An exposed β-strand edge offers backbone hydrogen bonds that water can satisfy as readily as a binder can. A partner therefore has to pair with the strand and also fit the polar, charged and hydrophobic side chains around it. Here the edge, with a helix alongside it, belonged to the bacterial large ribosomal subunit protein uL22, and the partner was a 75-residue minibinder. Nothing was measured experimentally; all structures and binding effects were computational predictions.

Target sequence: MEAYAIHKNALIKPRLARMTMDLIRGKDVETARGILENTNTKASRLILKVLNSAVANAVNNNGANESELRISECYINPGPVYKRIKFASRGNVDRHDKRSSHITVKVTDDAKGVK

Starting binder: SDEMMRIFDRVLAKAEELLGIRDPNQEILAMLRKEKDGNYVVIADLKLPETGETVRYKFIFDKNENFLKLERVPQ

Modelled complex:
């Protein structure tokens, strides 16, 4: 059984999101939540929201036992870059590009193909 | 996966058609699954253009990726 969640166009830099995502890759849900809750950054809060959505999707769809779920896939893809230019003194421009990310988390209760 | 991204693109098309949502770059949190009967279910939080409020919608597509139903659901 597999359940997905995605946060498309999240306003977080992909590099920062990947650093946090790497902490939880392959973990069970309980462990991953603990890690994210103790990290307490914008990235950890966004990823936690996506993880919780994937878990709710698994539990509501299949009656899955939350204690048996683990992260089977998780990744960050770069999203749009929002170009922002402000006029600065002497005709210079300040670039304030905002980067975005697509945050994907997939959870499963399957053994890692052991059978 | 390409399959789920196709379904998500269809969700965006239906959101434009039925809800007037025209900005494909808005932030969207979505849950996606394929049910036992082959139907696709997508629950997405979408920002309404007239109010700015985020409202949760459920989109259902059949196994052939044809739109079946849109309903508002509680957050």
């Amino acid at each position: 059984m597999e359940a997905y969640a995605i946060h498309k166009n999240a306003l977080i830099k992909p590099r920062l999101a990947r650093m946090t995502m790497d902490l939880i890759r392959g973990k069970d849900v309980e462990t991953a939540r603990g890690i994210l809750e103790n990290t307490n950054t914008k990235a950890s809060r966004l990823i936690l929201k996506v993880l919780n959505s994937a878990v709710a999707n698994a539990v509501n769809n299949n009656g899955a036992n939350e204690s048996e779920l683990r992260i089977s896939e998780c990744y960050i893809n770069p999203g749009p870059v929002y170009k922002r230019i402000k006029f600065a003194s002497r005709g210079n421009v300040d670039r304030h590009d905002k980067r975005s990310s697509h945050i994907t988390v997939k959870v499963t209760d399957d053994a890692k193909g052991v059978k | 996966s390409d399959e789920m991204m196709r379904i998500f693109d269809r969700v965006l098309a239906k959101a434009e058609e039925l809800l007037g949502i025209r900005d494909p770059n808005q932030e969207i949190l979505a849950m996606l699954r394929k049910e036992k009967d082959g139907n696709y279910v997508v629950i997405a939080d979408l920002k309404l253009p007239e109010t700015g409020e985020t409202v949760r919608y459920k989109f259902i597509f059949d196994k052939n990726e044809n739109f079946l139903k849109l309903e508002r659901v509680p957050q």

In the starting model, I28, A30 and L32 on the binder's first strand paired backbone to backbone with target K8, I6 and Y4. The alternating binder residues L29, M31 and R33 reached the target helix, while F8 on the binder's first helix rested against target K8. Each candidate was made from, and compared with, the best design so far, called the parent.

## Candidate 1: A30V, L32F, R33T

Three first-strand mutations, A30V, L32F and R33T, gave a far poorer predicted binder. In the parent, A30 and L32 paired with the target strand, and R33 hydrogen-bonded to target N57 and N61. The candidate could not be placed reliably. Added bulk or threonine's shorter reach may have been responsible, but their effects could not be separated.

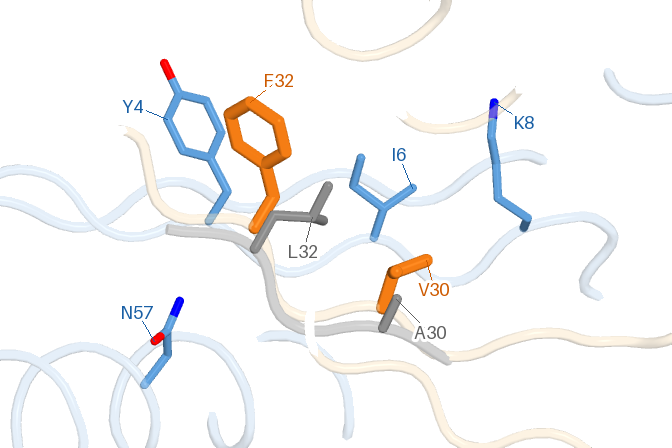
L32F and A30V beside target Y4, I6, K8 and N57, with old side chains gray, new ones orange and target residues blue. The close-ups each come from a single predicted structure, whose polar contacts are dashed; a bond that most other predictions lack is treated as absent in the text.

## Candidate 2: E27Y, I28V, K34R

With E27Y in the loop and I28V and K34R in the first strand, the modelled interaction got much weaker. E27 had hydrogen-bonded to target H7 and I28 had paired with target K8, whereas K34 had no lasting contact. No trustworthy complex emerged to show which mutation mattered.

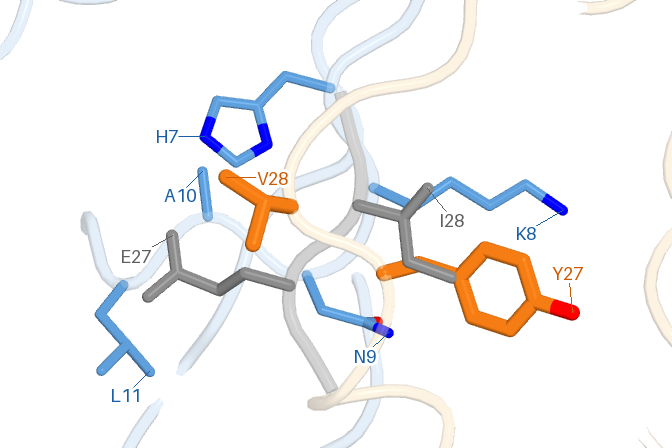
E27Y and I28V near target residues H7 through L11.

## Candidate 3: E27T

E27T alone was far inferior by the score. The parent's glutamate, just before the first strand, bonded to target H7 and lay against target L11; with threonine, the binding mode was uncertain. A short, uncharged side chain probably could not stand in for the carboxylate.

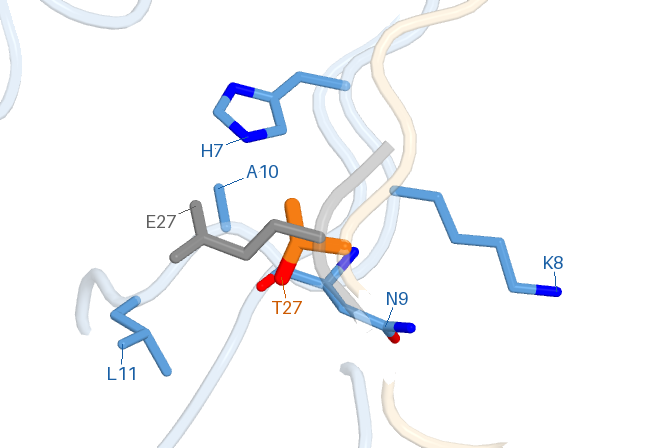
E27T laid onto the parent's pose, with target residues H7 through L11.

## Candidate 4: L32R

The first-strand mutation L32R made the modelled interaction much weaker. Leucine had covered target I6 while its backbone bonded to target Y4 and N57. The arginine variant had no dependable placement, plausibly because a charged group suited this hydrophobic spot poorly.

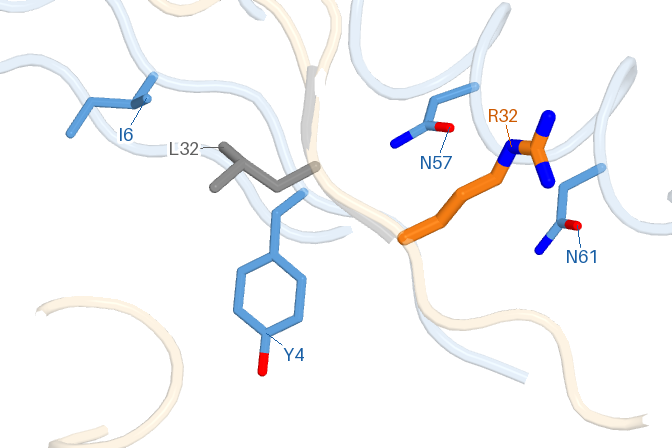
L32R overlaid on the parent's pose, among target Y4, I6, N57 and N61.

## Candidate 5: E27D, R33Q, E35D

Combining E27D in the loop with R33Q and E35D in the first strand produced a much poorer predicted binder. Its position on the target was unresolved. Shortening E27 and R33 may have broken their hydrogen bonds to target H7 and the helix asparagines, respectively; E35 had only grazed target N61.

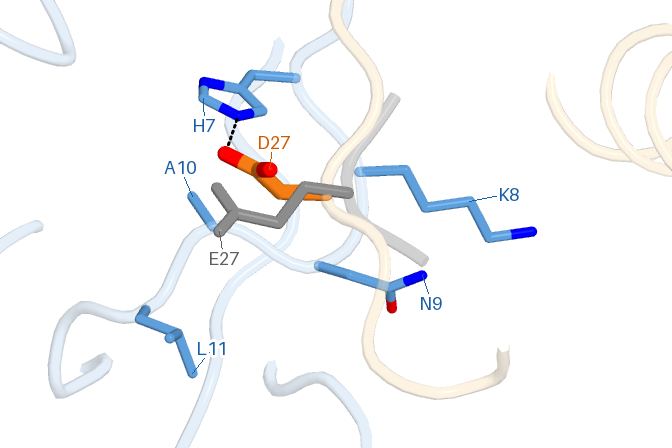
E27D alongside target H7, K8, N9, A10 and L11.

## Candidate 6: M31S

M31S, midway along the first strand, was superior by the score and became the parent. Methionine had leaned on target S53 and N57, and serine kept only the N57 contact. A smaller side chain may have let the strand settle more comfortably beside the helix in this background.

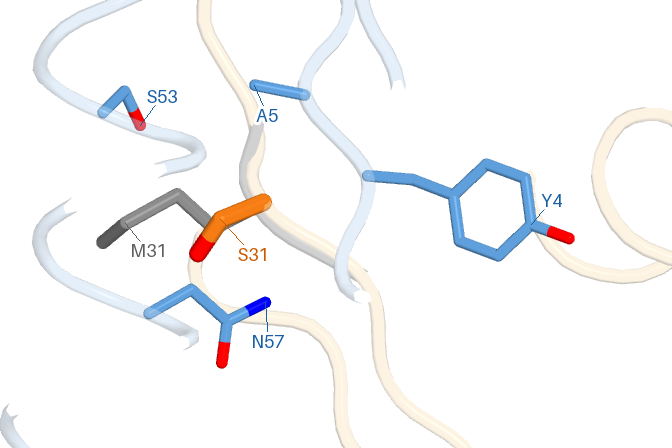
M31S with target Y4, A5, S53 and N57.

## Candidate 7: S31A

S31A left the modelled interaction essentially unchanged, and serine stayed. Alanine touched target N57 as serine had, although binder E27 lost contact with target A10. The hydroxyl thus seemed to contribute little at this stage.

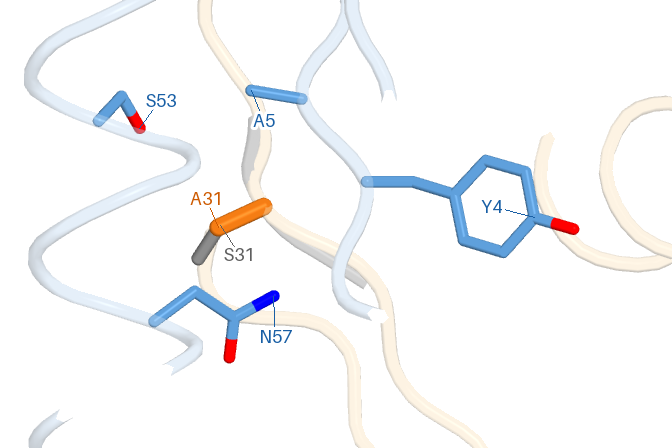
S31A near target A5, S53 and N57.

## Candidate 8: S31I

At the same position, S31I yielded a poorer predicted binder. Isoleucine reached target S53 as well as N57, and several neighbours gained contacts, but binder E27 and L29 lost target A10 and V50, respectively. The β-branched side chain may have shifted the strand in a way that the added packing did not repay.

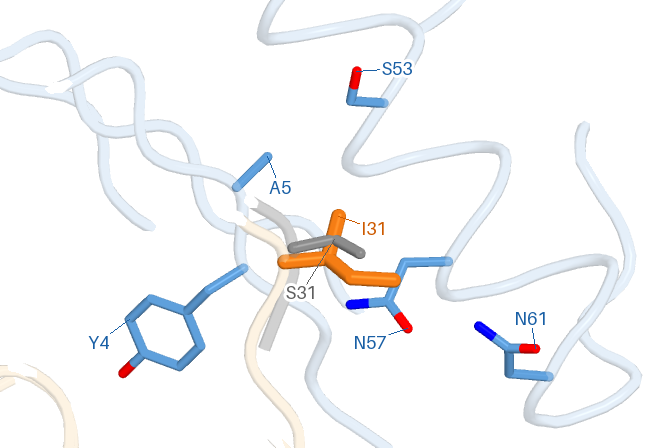
S31I among target Y4, A5, S53, N57 and N61.

## Candidate 9: R22Y, L32I

After R22Y in the loop and L32I in the first strand, the modelled interaction got stronger, and both were carried forward. Position 22 had no persistent target contact before or after. I32 kept the backbone pairing with target Y4 but lost leucine's packing there and its backbone bond to target N57. Meanwhile, binder S31 gained hydrogen bonds to N57. This rearrangement may have helped, although neither mutation was tested alone.

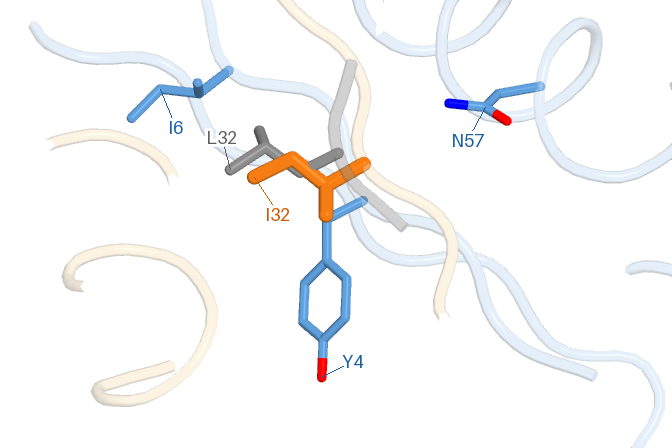
L32I beside target Y4, I6 and N57.

## Candidate 10: N25G

The loop mutation N25G was about level with the parent by the score and was not kept. Asparagine's backbone-mediated hydrogen bond with target N9 gave way to faint contact with target N9 and Y82. That bond was apparently dispensable here.

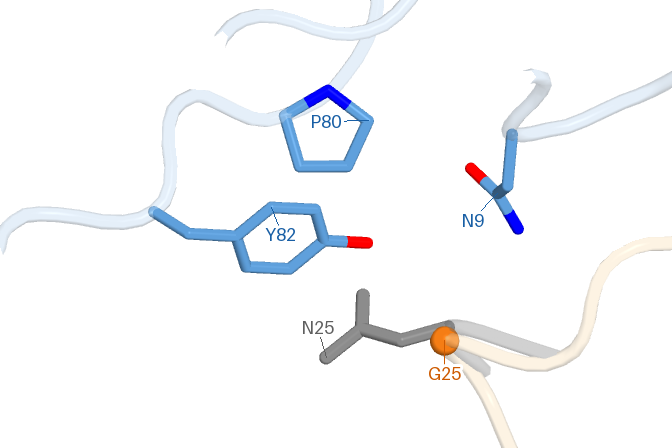
N25G with target N9, P80 and Y82.

## Candidate 11: I28T

I28T, at the start of the first strand, gave a comparable predicted binder, so the parent stood. Threonine paired with target K8 just as isoleucine had. Both are β-branched and suit strands, which may explain why a backbone contact tolerated the change in polarity.

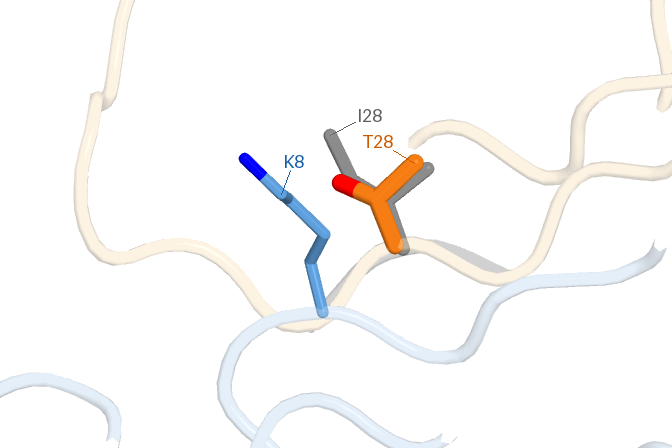
I28T next to target K8.

## Candidate 12: A30R, S31A, I32A

The consecutive strand mutations A30R, S31A and I32A were together far inferior by the score. This stretch had paired with target I6 and Y4 and hydrogen-bonded to target N57; afterwards, no reliable complex was predicted. Arginine near the positive target K8, or loss of the hydroxyl or the strand-favoring isoleucine, could each have contributed.

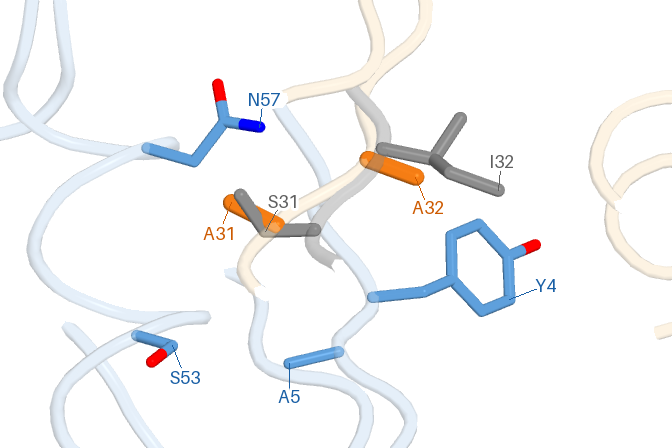
S31A and I32A laid onto the parent's pose, with target Y4, A5, S53 and N57.

## Candidate 13: Q26E, A30Y, I43Y

Q26E in the loop, A30Y in the first strand and I43Y in the second left the modelled interaction much weaker. Positions 26 and 30 kept their backbone bonds to target N9 and I6. Y30 added packing against target I6 and K8. Where I43 had merely brushed target N57, Y43 rested on it and hydrogen-bonded to target N60. These gains did not explain the decline.

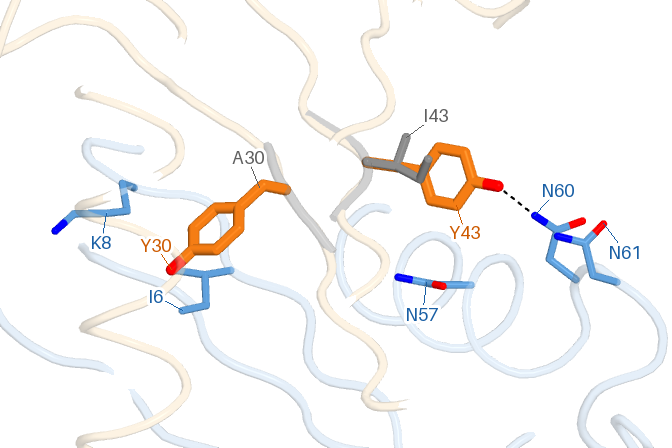
A30Y and I43Y with target I6, K8, N57, N60 and N61.

## Candidate 14: S31M

S31M, restoring the original methionine, made a far poorer predicted binder. Serine had touched target A5 and hydrogen-bonded to target N57, whereas the methionine variant could not be positioned with confidence. Losing a compact polar fit was a plausible cause in this parent.

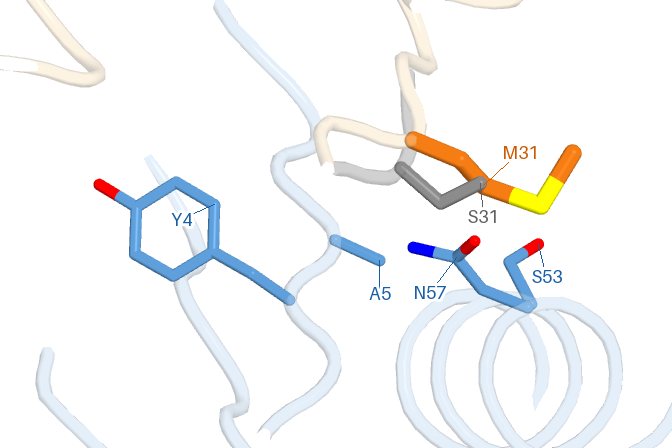
S31M beside target Y4, A5, S53 and N57.

## Candidate 15: I28T, S31M, R33F

The first-strand combination of I28T, S31M and R33F was superior by the score, and all three entered the parent. T28 still paired with target K8, and M31 exchanged serine's hydrogen bonds for packing against target S53 and N57. R33 had touched target M1 and bonded to target N57 and N60; F33 instead lay against target N61 and N62.

The binder's N-terminal region also engaged: S1 gained a backbone hydrogen bond to target Y75, M5 met target K8, and D9 formed a salt bridge with that lysine. Since I28T alone had been neutral and S31M alone harmful, R33F may have allowed a fit that accommodated methionine, but it was never isolated.

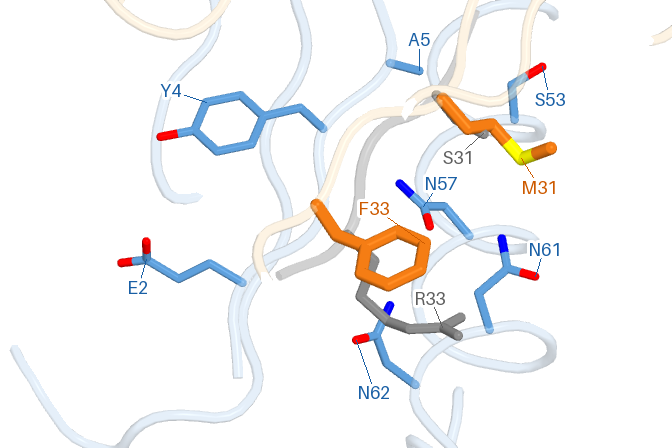
R33F and S31M with target residues including S53, N57, N61 and N62.

## Candidate 16: N25G

When N25G was applied to the new parent, the modelled interaction got far weaker. Here asparagine had rested against target Y82, and glycine only skimmed target N9 and Y82. Lost packing or a looser loop may have cost more than in candidate 10, where asparagine had made a different contact.

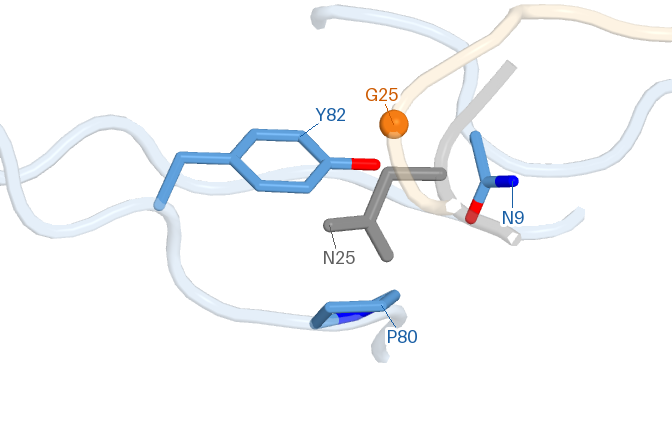
N25G near target N9, P80 and Y82.

## Candidate 17: N25G, E35D, F61Y

N25G together with E35D in the first strand and F61Y in the third gave a better predicted binder, and all three were kept. Glycine again gave up the packing against target Y82, and positions 35 and 61 had no sustained target contact in either design. Elsewhere, binder L12 gained packing against target K8, and binder E27 against target H7. E35D, F61Y or both may have acted indirectly through the binder's fold; contacts at the mutated positions did not explain the reversal.

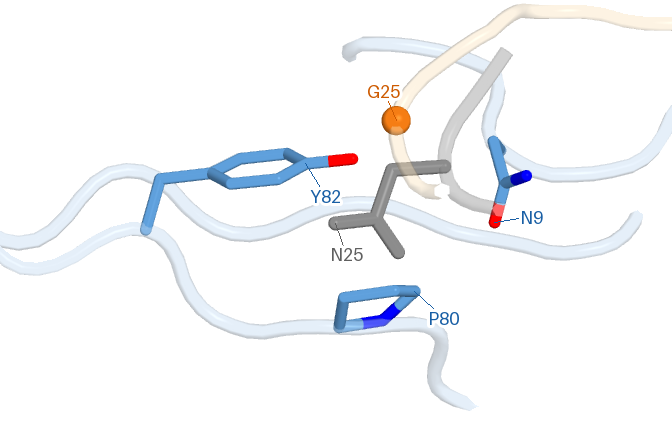
N25G alongside target N9, P80 and Y82.

## What the predictions favored

Candidate 17 was the best design overall, far superior to the start by the score and with a confidently predicted interface. It carried R22Y, N25G, I28T, L32I, R33F, E35D and F61Y.

Final binder: SDEMMRIFDRVLAKAEELLGIYDPGQETLAMIFKDKDGNYVVIADLKLPETGETVRYKFIYDKNENFLKLERVPQ

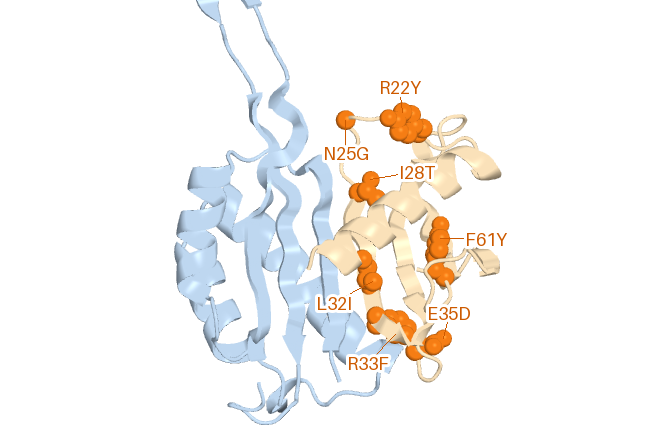
The final complex, with the target pale blue, the binder pale orange and side chains that differ from the start as orange spheres.

The predictions favored a binder strand whose positions 28, 30 and 32 paired with target K8, I6 and Y4. Position 28 accepted isoleucine or threonine, and position 32 suited leucine or isoleucine near target I6. Alanine remained at 30, although larger residues were tried there only in combinations. In the preceding loop, binder Q26 bonded to target N9, and glutamate was preferred at 27, beside target H7.

Against the target helix, the preferred surface joined binder L29 to either a small residue at 31 with R33 or, in the best design, M31 with F33. Across the strand, binder M4, M5, F8 and L12 supplied hydrophobic cover for target Y4, I6 and K8, while the acidic binder D9 met the lysine's charge.

The models disfavored replacing binder E27, putting arginine at 32, combinations that enlarged 30, and adding bulk at 31 on its own. Binder positions 25 and 31 were best judged in context, because the same mutation appeared in both better and poorer predicted binders.